# Side-chain recognition between a minibinder and ribosomal protein uS10

The target was the bacterial small ribosomal subunit protein uS10.

Target sequence: MEKIRVKVFSYDYRLLEESVKTIMAQLSHKGIVITGPIILPTKRKLYTVLRSPHADKKSREQFETKIHKRMIEIKNPTKEVMNILRDISLPAGIDITVKDLSQ

Starting minibinder: SQAGRRQRLALDPLILGIAEARVRRMAAAGVSPRDLRRLRAFLRRMRELIRRESPEFPAIVDRYRRFAIRLTQ

Co-folded model of the target and the binder:
């Protein structure tokens, strides 16, 4: 495993920044080569809800939510790096994905 | 390729572990019993798919992630 990509997502911008900082801090103490954090494009989601059970379409209310994203890449991750990622304590509002970039 | 398959399979336990830890934190934060049952059902499905080395694992992870993040809005 030569490189992994860790993406971090949240609807809460401040929570995301704090969590990425925590991840970087925990990994930096292991002599690990890390690229990032990189800011990825924010995903916007639109929701339409009726204001009442019998409201027509013109009385609908639209909500926009934003999913903020950050990415880091870790070169030559060890088993210890994997254990840190698995065990790191992050708030429930933080979503993490991991992808192997080897080849 | 077999190398790509082995690399995906090596990460699947980590992905599950991250999900398990998140569900524990959501439970501690007071997620409803109904939503928690659904989250745990996702975890059971993910464990089964890892044991079977199923190609469905990424799709189930994506469904879990979409559900879980909605609960945090």
């Amino acid at each position: 495993m030569e490189k992994i990509r860790v993406k971090v997502f949240s609807y809460d911008y401040r929570l995301l920044e704090e969590s990425v900082k925590t991840i970087m801090a925990q990994l930096s103490h292991k002599g690990i080569v890390i690229t990032g954090p990189i800011i990825l494009p924010t995903k916007r989601k639109l929701y339409t809800v009726l204001r009442s059970p019998h409201a027509d379409k013109k009385s609908r209310e639209q909500f926009e939510t934003k999913i903020h994203k950050r990415m880091i890449e870790i070169k030559n991750p060890t088993k210890e790096v994997m254990n840190i990622l698995r065990d790191i304590s992050l708030p429930a509002g933080i979503d993490i994905t991991v992808k192997d970039l080897s080849q | 390729s077999q190398a790509g398959r082995r690399q995906r399979l090596a990460l699947d336990p980590l992905i599950l572990g991250i999900a398990e830890a998140r569900v524990r934190r959501m439970a501690a934060a007071g997620v409803s019993p109904r939503d928690l049952r659904r989250l745990r059902a996702f975890l059971r499905r993910m464990r089964e798919l890892i044991r079977r080395e199923s190609p469905e694992f990424p799709a189930i992870v994506d469904r879990y992630r979409r559900f879980a993040i909605r609960l945090t809005q």

All structures and effects on binding described here were predicted by computer, and none was measured in a laboratory.

## Helix 1 and the binder's C-terminal end

The first mutant paired I15L, in binder helix 1, with Q73F at the C-terminus, and its predicted binding stayed about where it was. I15 had only grazed target V98, whereas L15 rested against both T97 and V98. F73 kept the glutamine's contact with target Y11 and also reached T65. The added packing brought no net benefit, so the starting design remained the parent, the best design so far and the basis for the next mutant.

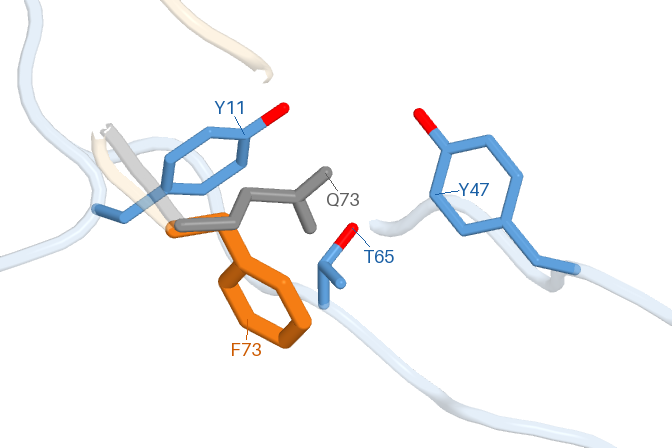
Binder Q73F beside target Y11, Y47 and T65, with the old side chain in gray, the new one in orange and target residues in blue. The close-ups each come from a single predicted structure, whose polar contacts are dashed; the text counts only contacts that most of the models share.

Predicted binding to the target after R25H, in helix 1, was sharply reduced. R25 had lain against target L90 and hydrogen-bonded to its backbone, while the histidine mutant could not be placed reliably on the target. Histidine is shorter than arginine and mostly uncharged, so it probably could not engage that loop backbone in the same way. R25 was retained.

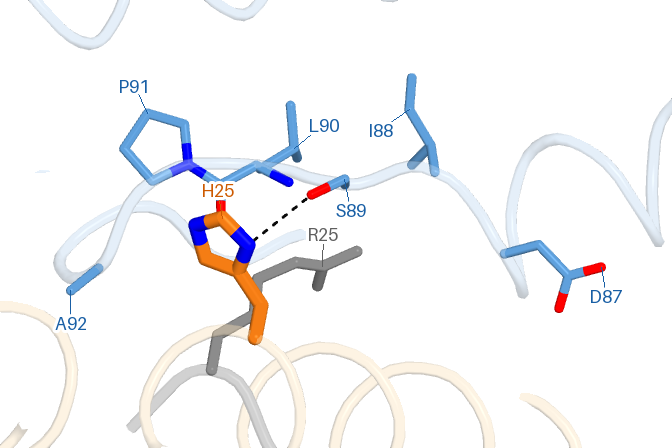
Binder R25H beside the target stretch from D87 to A92, including L90.

Computed affinity after G17E, also in helix 1, stood far below that of the parent. G17 had made only glancing contact with target R86, and the mutant had no dependable binding arrangement. Although glutamate might be expected to pair with a nearby arginine, there may have been too little room for it where the helix passed the target. The glycine stayed.

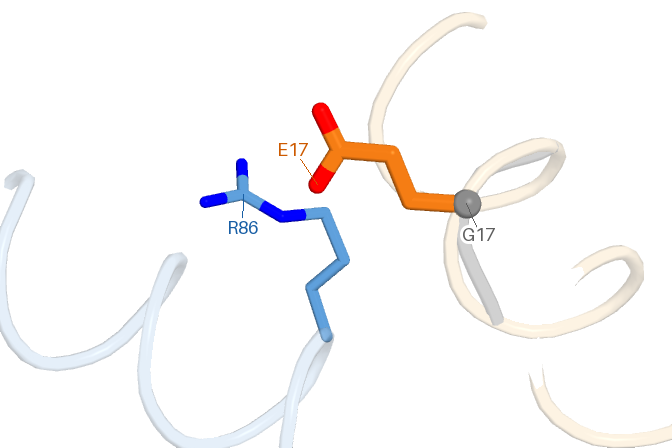
Binder G17E near target R86, with the mutant laid onto the parent's pose.

With Q7R in helix 1 and T72F in helix 3, the binder's modelled hold on the target tightened. Q7 had packed against target D100; R7 instead met S102 and hydrogen-bonded to the backbone of Q103. F72 lay on target A92 and G93, as the threonine had, and binder L11 gained a contact with target I4. Arginine's reach may have helped, as may a broad ring covering small loop residues, but the two effects could not be separated. This double mutant became the parent.

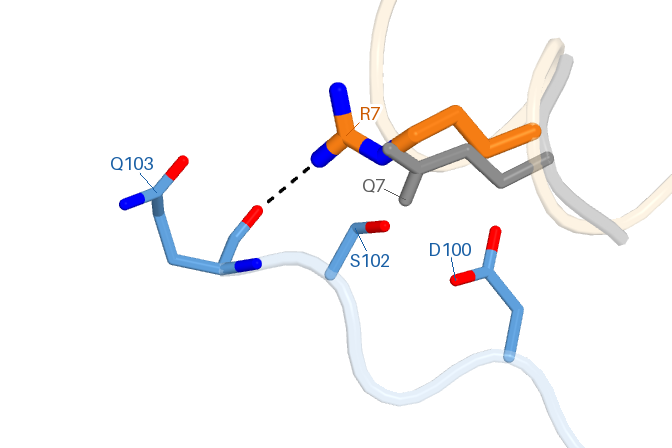
Binder Q7R with target D100, S102 and Q103.

## Around target A92 to V98 and Y11

The binder with I15G was predicted to underperform the parent by a wide margin. The isoleucine had scarcely reached target V98, yet without it no convincing complex emerged. So slight a contact does not readily explain the loss. Glycine's flexibility may have destabilized helix 1, which already had a glycine at position 17, or the missing side chain may have left a cavity. I15 was kept.

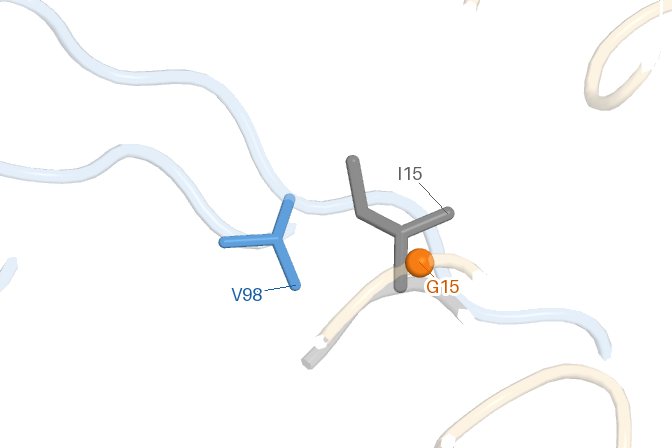
Binder I15G near target V98, with the mutant superimposed on the parent's pose.

For R22Q, in helix 1, predicted binding went down steeply. R22 had hydrogen-bonded to the backbone of target A92 and I94, packed against D95 and formed a salt bridge with it. The mutant's position on the target was uncertain. Glutamine can donate hydrogen bonds but is shorter and neutral, which suggested that polarity alone was not enough here. The parent was unchanged.

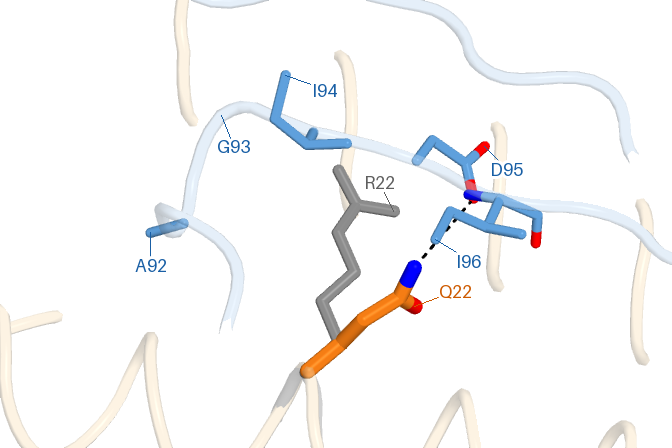
Binder R22Q facing target residues A92 through I96.

Modelled binding after Q73F, this time made alone, was reduced. The terminal glutamine had packed on target Y11. F73 did so too, added a backbone hydrogen bond to that residue and reached target Y47 and F63. At the other end of the interface, however, binder R7 lost its hydrogen bond to the backbone of target Q103. Accommodating the ring may have shifted the binder, although the contacts did not establish the cause. Q73 stayed.

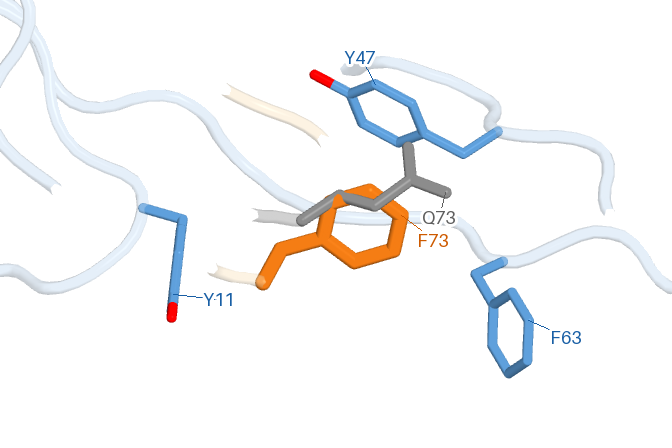
Binder Q73F among target Y11, Y47 and F63.

Expected affinity after R22M stood far below the parent's. Arginine's links to target A92, I94 and D95 gave way to a complex with no well-defined geometry. Methionine is long and flexible and can mimic the aliphatic stem of arginine, but it offers neither the charge nor the hydrogen-bond donors of its tip. Packing alone appeared insufficient, and the mutant was set aside.

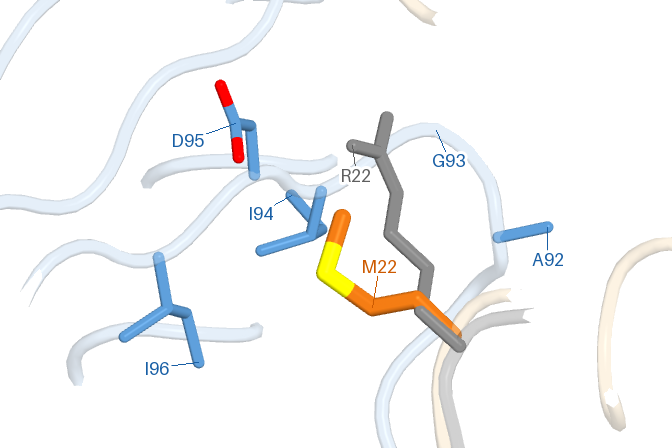
Binder R22M, laid onto the parent's pose, beside target A92 through I96.

With R22I, the computed hold on the target loosened greatly. Again the binder found no reliable placement. Isoleucine is short, branched and nonpolar, so it could reproduce neither arginine's salt bridge to target D95 nor its bonds to the neighboring backbone. As with methionine, the likely problem was a hydrocarbon-like surface facing polar groups that needed partners. R22 remained.

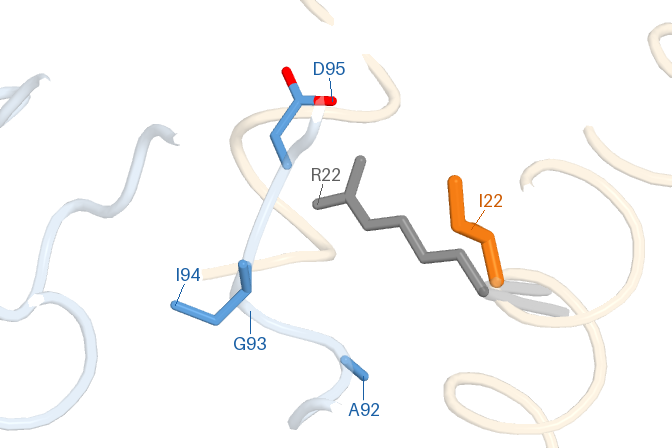
Binder R22I, laid onto the parent's pose, beside target A92, G93, I94 and D95.

## The N-terminal part of helix 1 and the interface rim

The binder with P13E, in helix 1, was predicted to outbind the parent. Neither proline nor glutamate made a persistent contact with the target. Nearby, binder R7 left target S102 and Q103 for M1, and binder L11 lost its contact with target I4, changes that did not obviously account for a gain. Proline lacks the amide hydrogen used in helical hydrogen bonding, so its replacement may have steadied the helix. A negative charge may also have suited this arginine-rich binder. P13E was carried forward with Q7R and T72F.

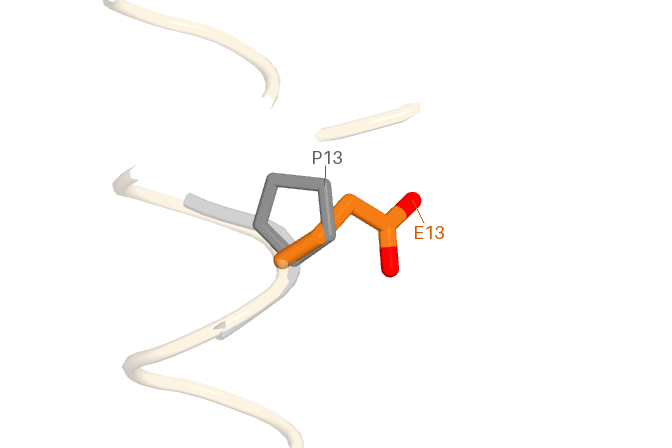
Binder P13E, with no target residue close enough to be drawn.

When I15Y in helix 1 was combined with Q73Y at the terminus, predicted binding went down. Y15 packed on target T97, replacing isoleucine's light touch on V98. Y73 kept the contact with target Y11, hydrogen-bonded to its backbone and reached T65. Meanwhile, binder R7 moved from target M1 to E2 and S102, and binder L11 exchanged target V98 for I4. The added bulk may have disturbed the seating of helix 1, but neither tyrosine could be blamed individually. Both were dropped.

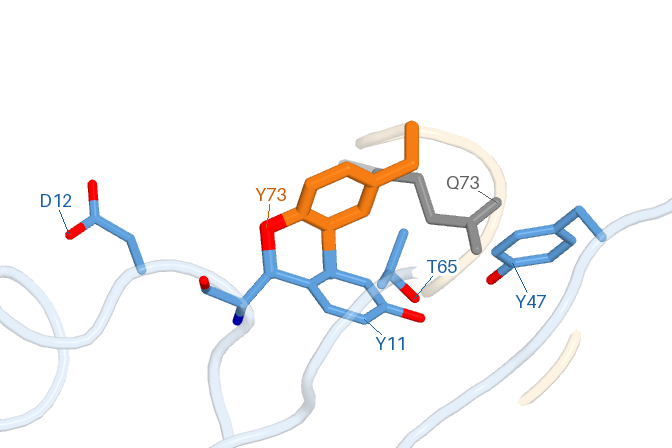
Binder Q73Y with target Y11, D12, Y47 and T65.

Computed binding after R7Q and I18S, both in helix 1, was severely reduced. In the parent, R7 had rested on target M1 and I18 on target I96; the mutant yielded no trustworthy complex. Serine is small and polar and would cover a hydrophobic strand residue poorly. Since the starting design had docked with Q7, lost packing at position 18 was a plausible cause, though the pairing left this unproven. The parent kept R7 and I18.

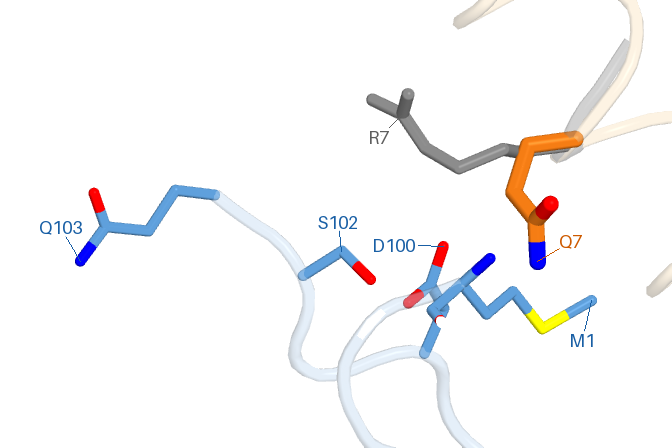
Binder R7Q, laid onto the parent's pose, near target M1, D100, S102 and Q103.

## Helices 1 and 3 around target D95

Predicted affinity after I69A, in helix 3, stood above that of the parent. I69 had packed against target Y11, which A69 only brushed. Binder R65 also stopped packing on target D95, while preserving its salt bridge there. Diminished contact does not itself explain an improvement. Alanine favors helices, and its small size may have let helix 3 settle more comfortably against the target. This mutant became the parent.

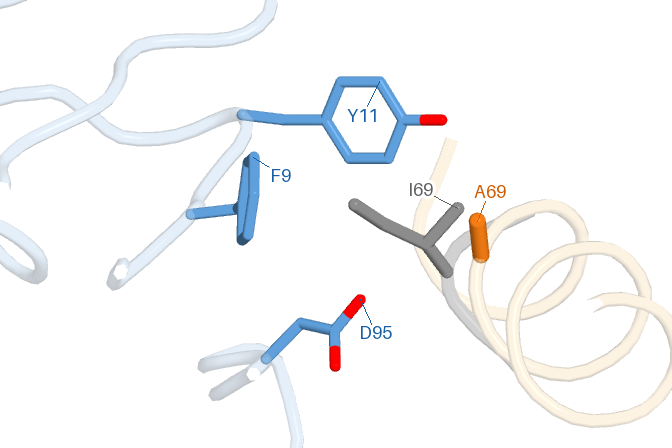
Binder I69A beside target F9, Y11 and D95.

With R22H, the binder's modelled grip loosened drastically. H22 retained arginine's hydrogen bonds to the backbone of target A92 and I94, and it packed on A92 and D95. The salt bridge to D95 was gone, however, as was the parent's contact between binder M26 and target A92. Because the backbone bonds survived, this mutant pointed to positive charge as an important part of arginine's contribution. It was not kept.

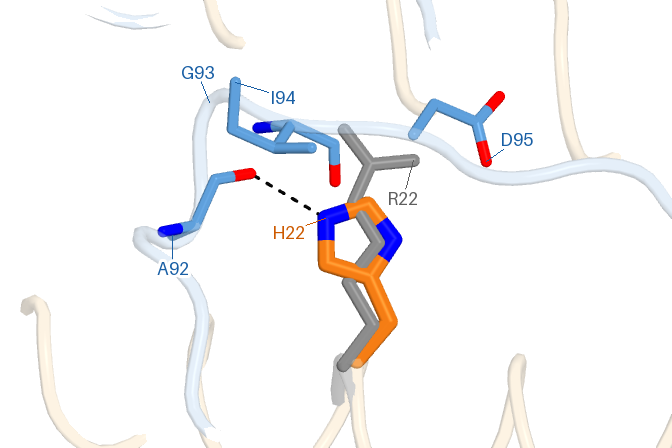
Binder R22H facing target A92, G93, I94 and D95.

The binder with R65M, in helix 3, fell far short of the parent in predicted binding. R65 had formed a salt bridge with target D95 and lain against T97, whereas the mutant could not be positioned with any certainty. Methionine could in principle supply the packing but not the charge, suggesting that D95 was best served by a cationic partner from each of the two helices. R65 was retained.

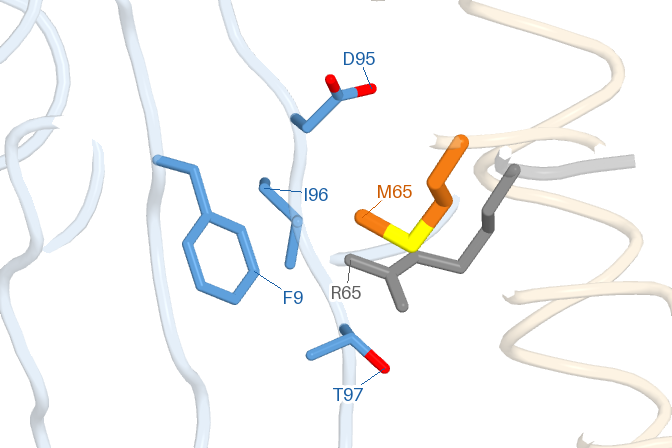
Binder R65M with target F9, D95, I96 and T97.

For R22Q in helix 1 together with A69R in helix 3, predicted binding dropped a long way. Of arginine's contacts at position 22, glutamine preserved only the hydrogen bond to the backbone of target I94, and binder M26 again lost target A92. R69 formed a salt bridge with target D95, where alanine had merely skimmed Y11. That new bridge did not rescue a substitution that had already fared poorly alone, so the location of the charge seemed to matter. The separate effect of A69R remained unknown, and the parent stood.

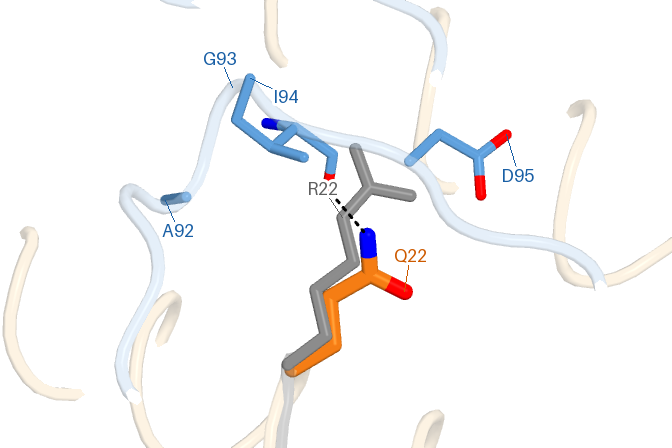
Binder R22Q beside target A92, G93, I94 and D95.

## The interface as a whole

The best design in the series carried Q7R, P13E, I69A and T72F, and its predicted binding was far better than that of the starting minibinder.

Best design: SQAGRRRRLALDELILGIAEARVRRMAAAGVSPRDLRRLRAFLRRMRELIRRESPEFPAIVDRYRRFAARLFQ

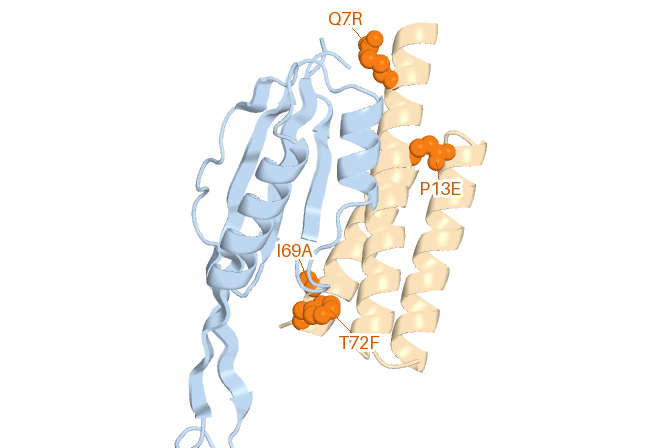
The whole final complex, with the target in pale blue, the binder in pale orange and the side chains that differ from the start as orange spheres.

The predictions favored a binder that met the target's I88 to T97 segment with three arginines. R22 joined backbone hydrogen bonds at target A92 and I94 to a salt bridge with D95, and glutamine, methionine, isoleucine and histidine were all poor replacements. R65 paired with D95 from helix 3, while R25 hydrogen-bonded to the backbone of target I88 and L90 in the best design. Each position appeared to need a long, positively charged side chain.

Around these arginines, the favored interface was largely nonpolar. Binder L11 lay on target M1 and V98, binder L14 on target M82, L85, R86 and V98, and binder I18 on target I96. Binder M26 and F72 covered target A92, with F72 extending over G93. Support for L11, L14 and M26 came from their contacts alone, and F72 was favored as a pair with R7. Elsewhere on the binder, the predictions preferred glutamate to proline at position 13 and alanine to isoleucine at position 69.

They argued against removing any of the three central arginines, placing glutamate at binder position 17, reducing I15 to glycine, or combining I18S with R7Q. Aromatic residues at position 73 added contacts, yet no mutant carrying one was predicted to bind better than its parent.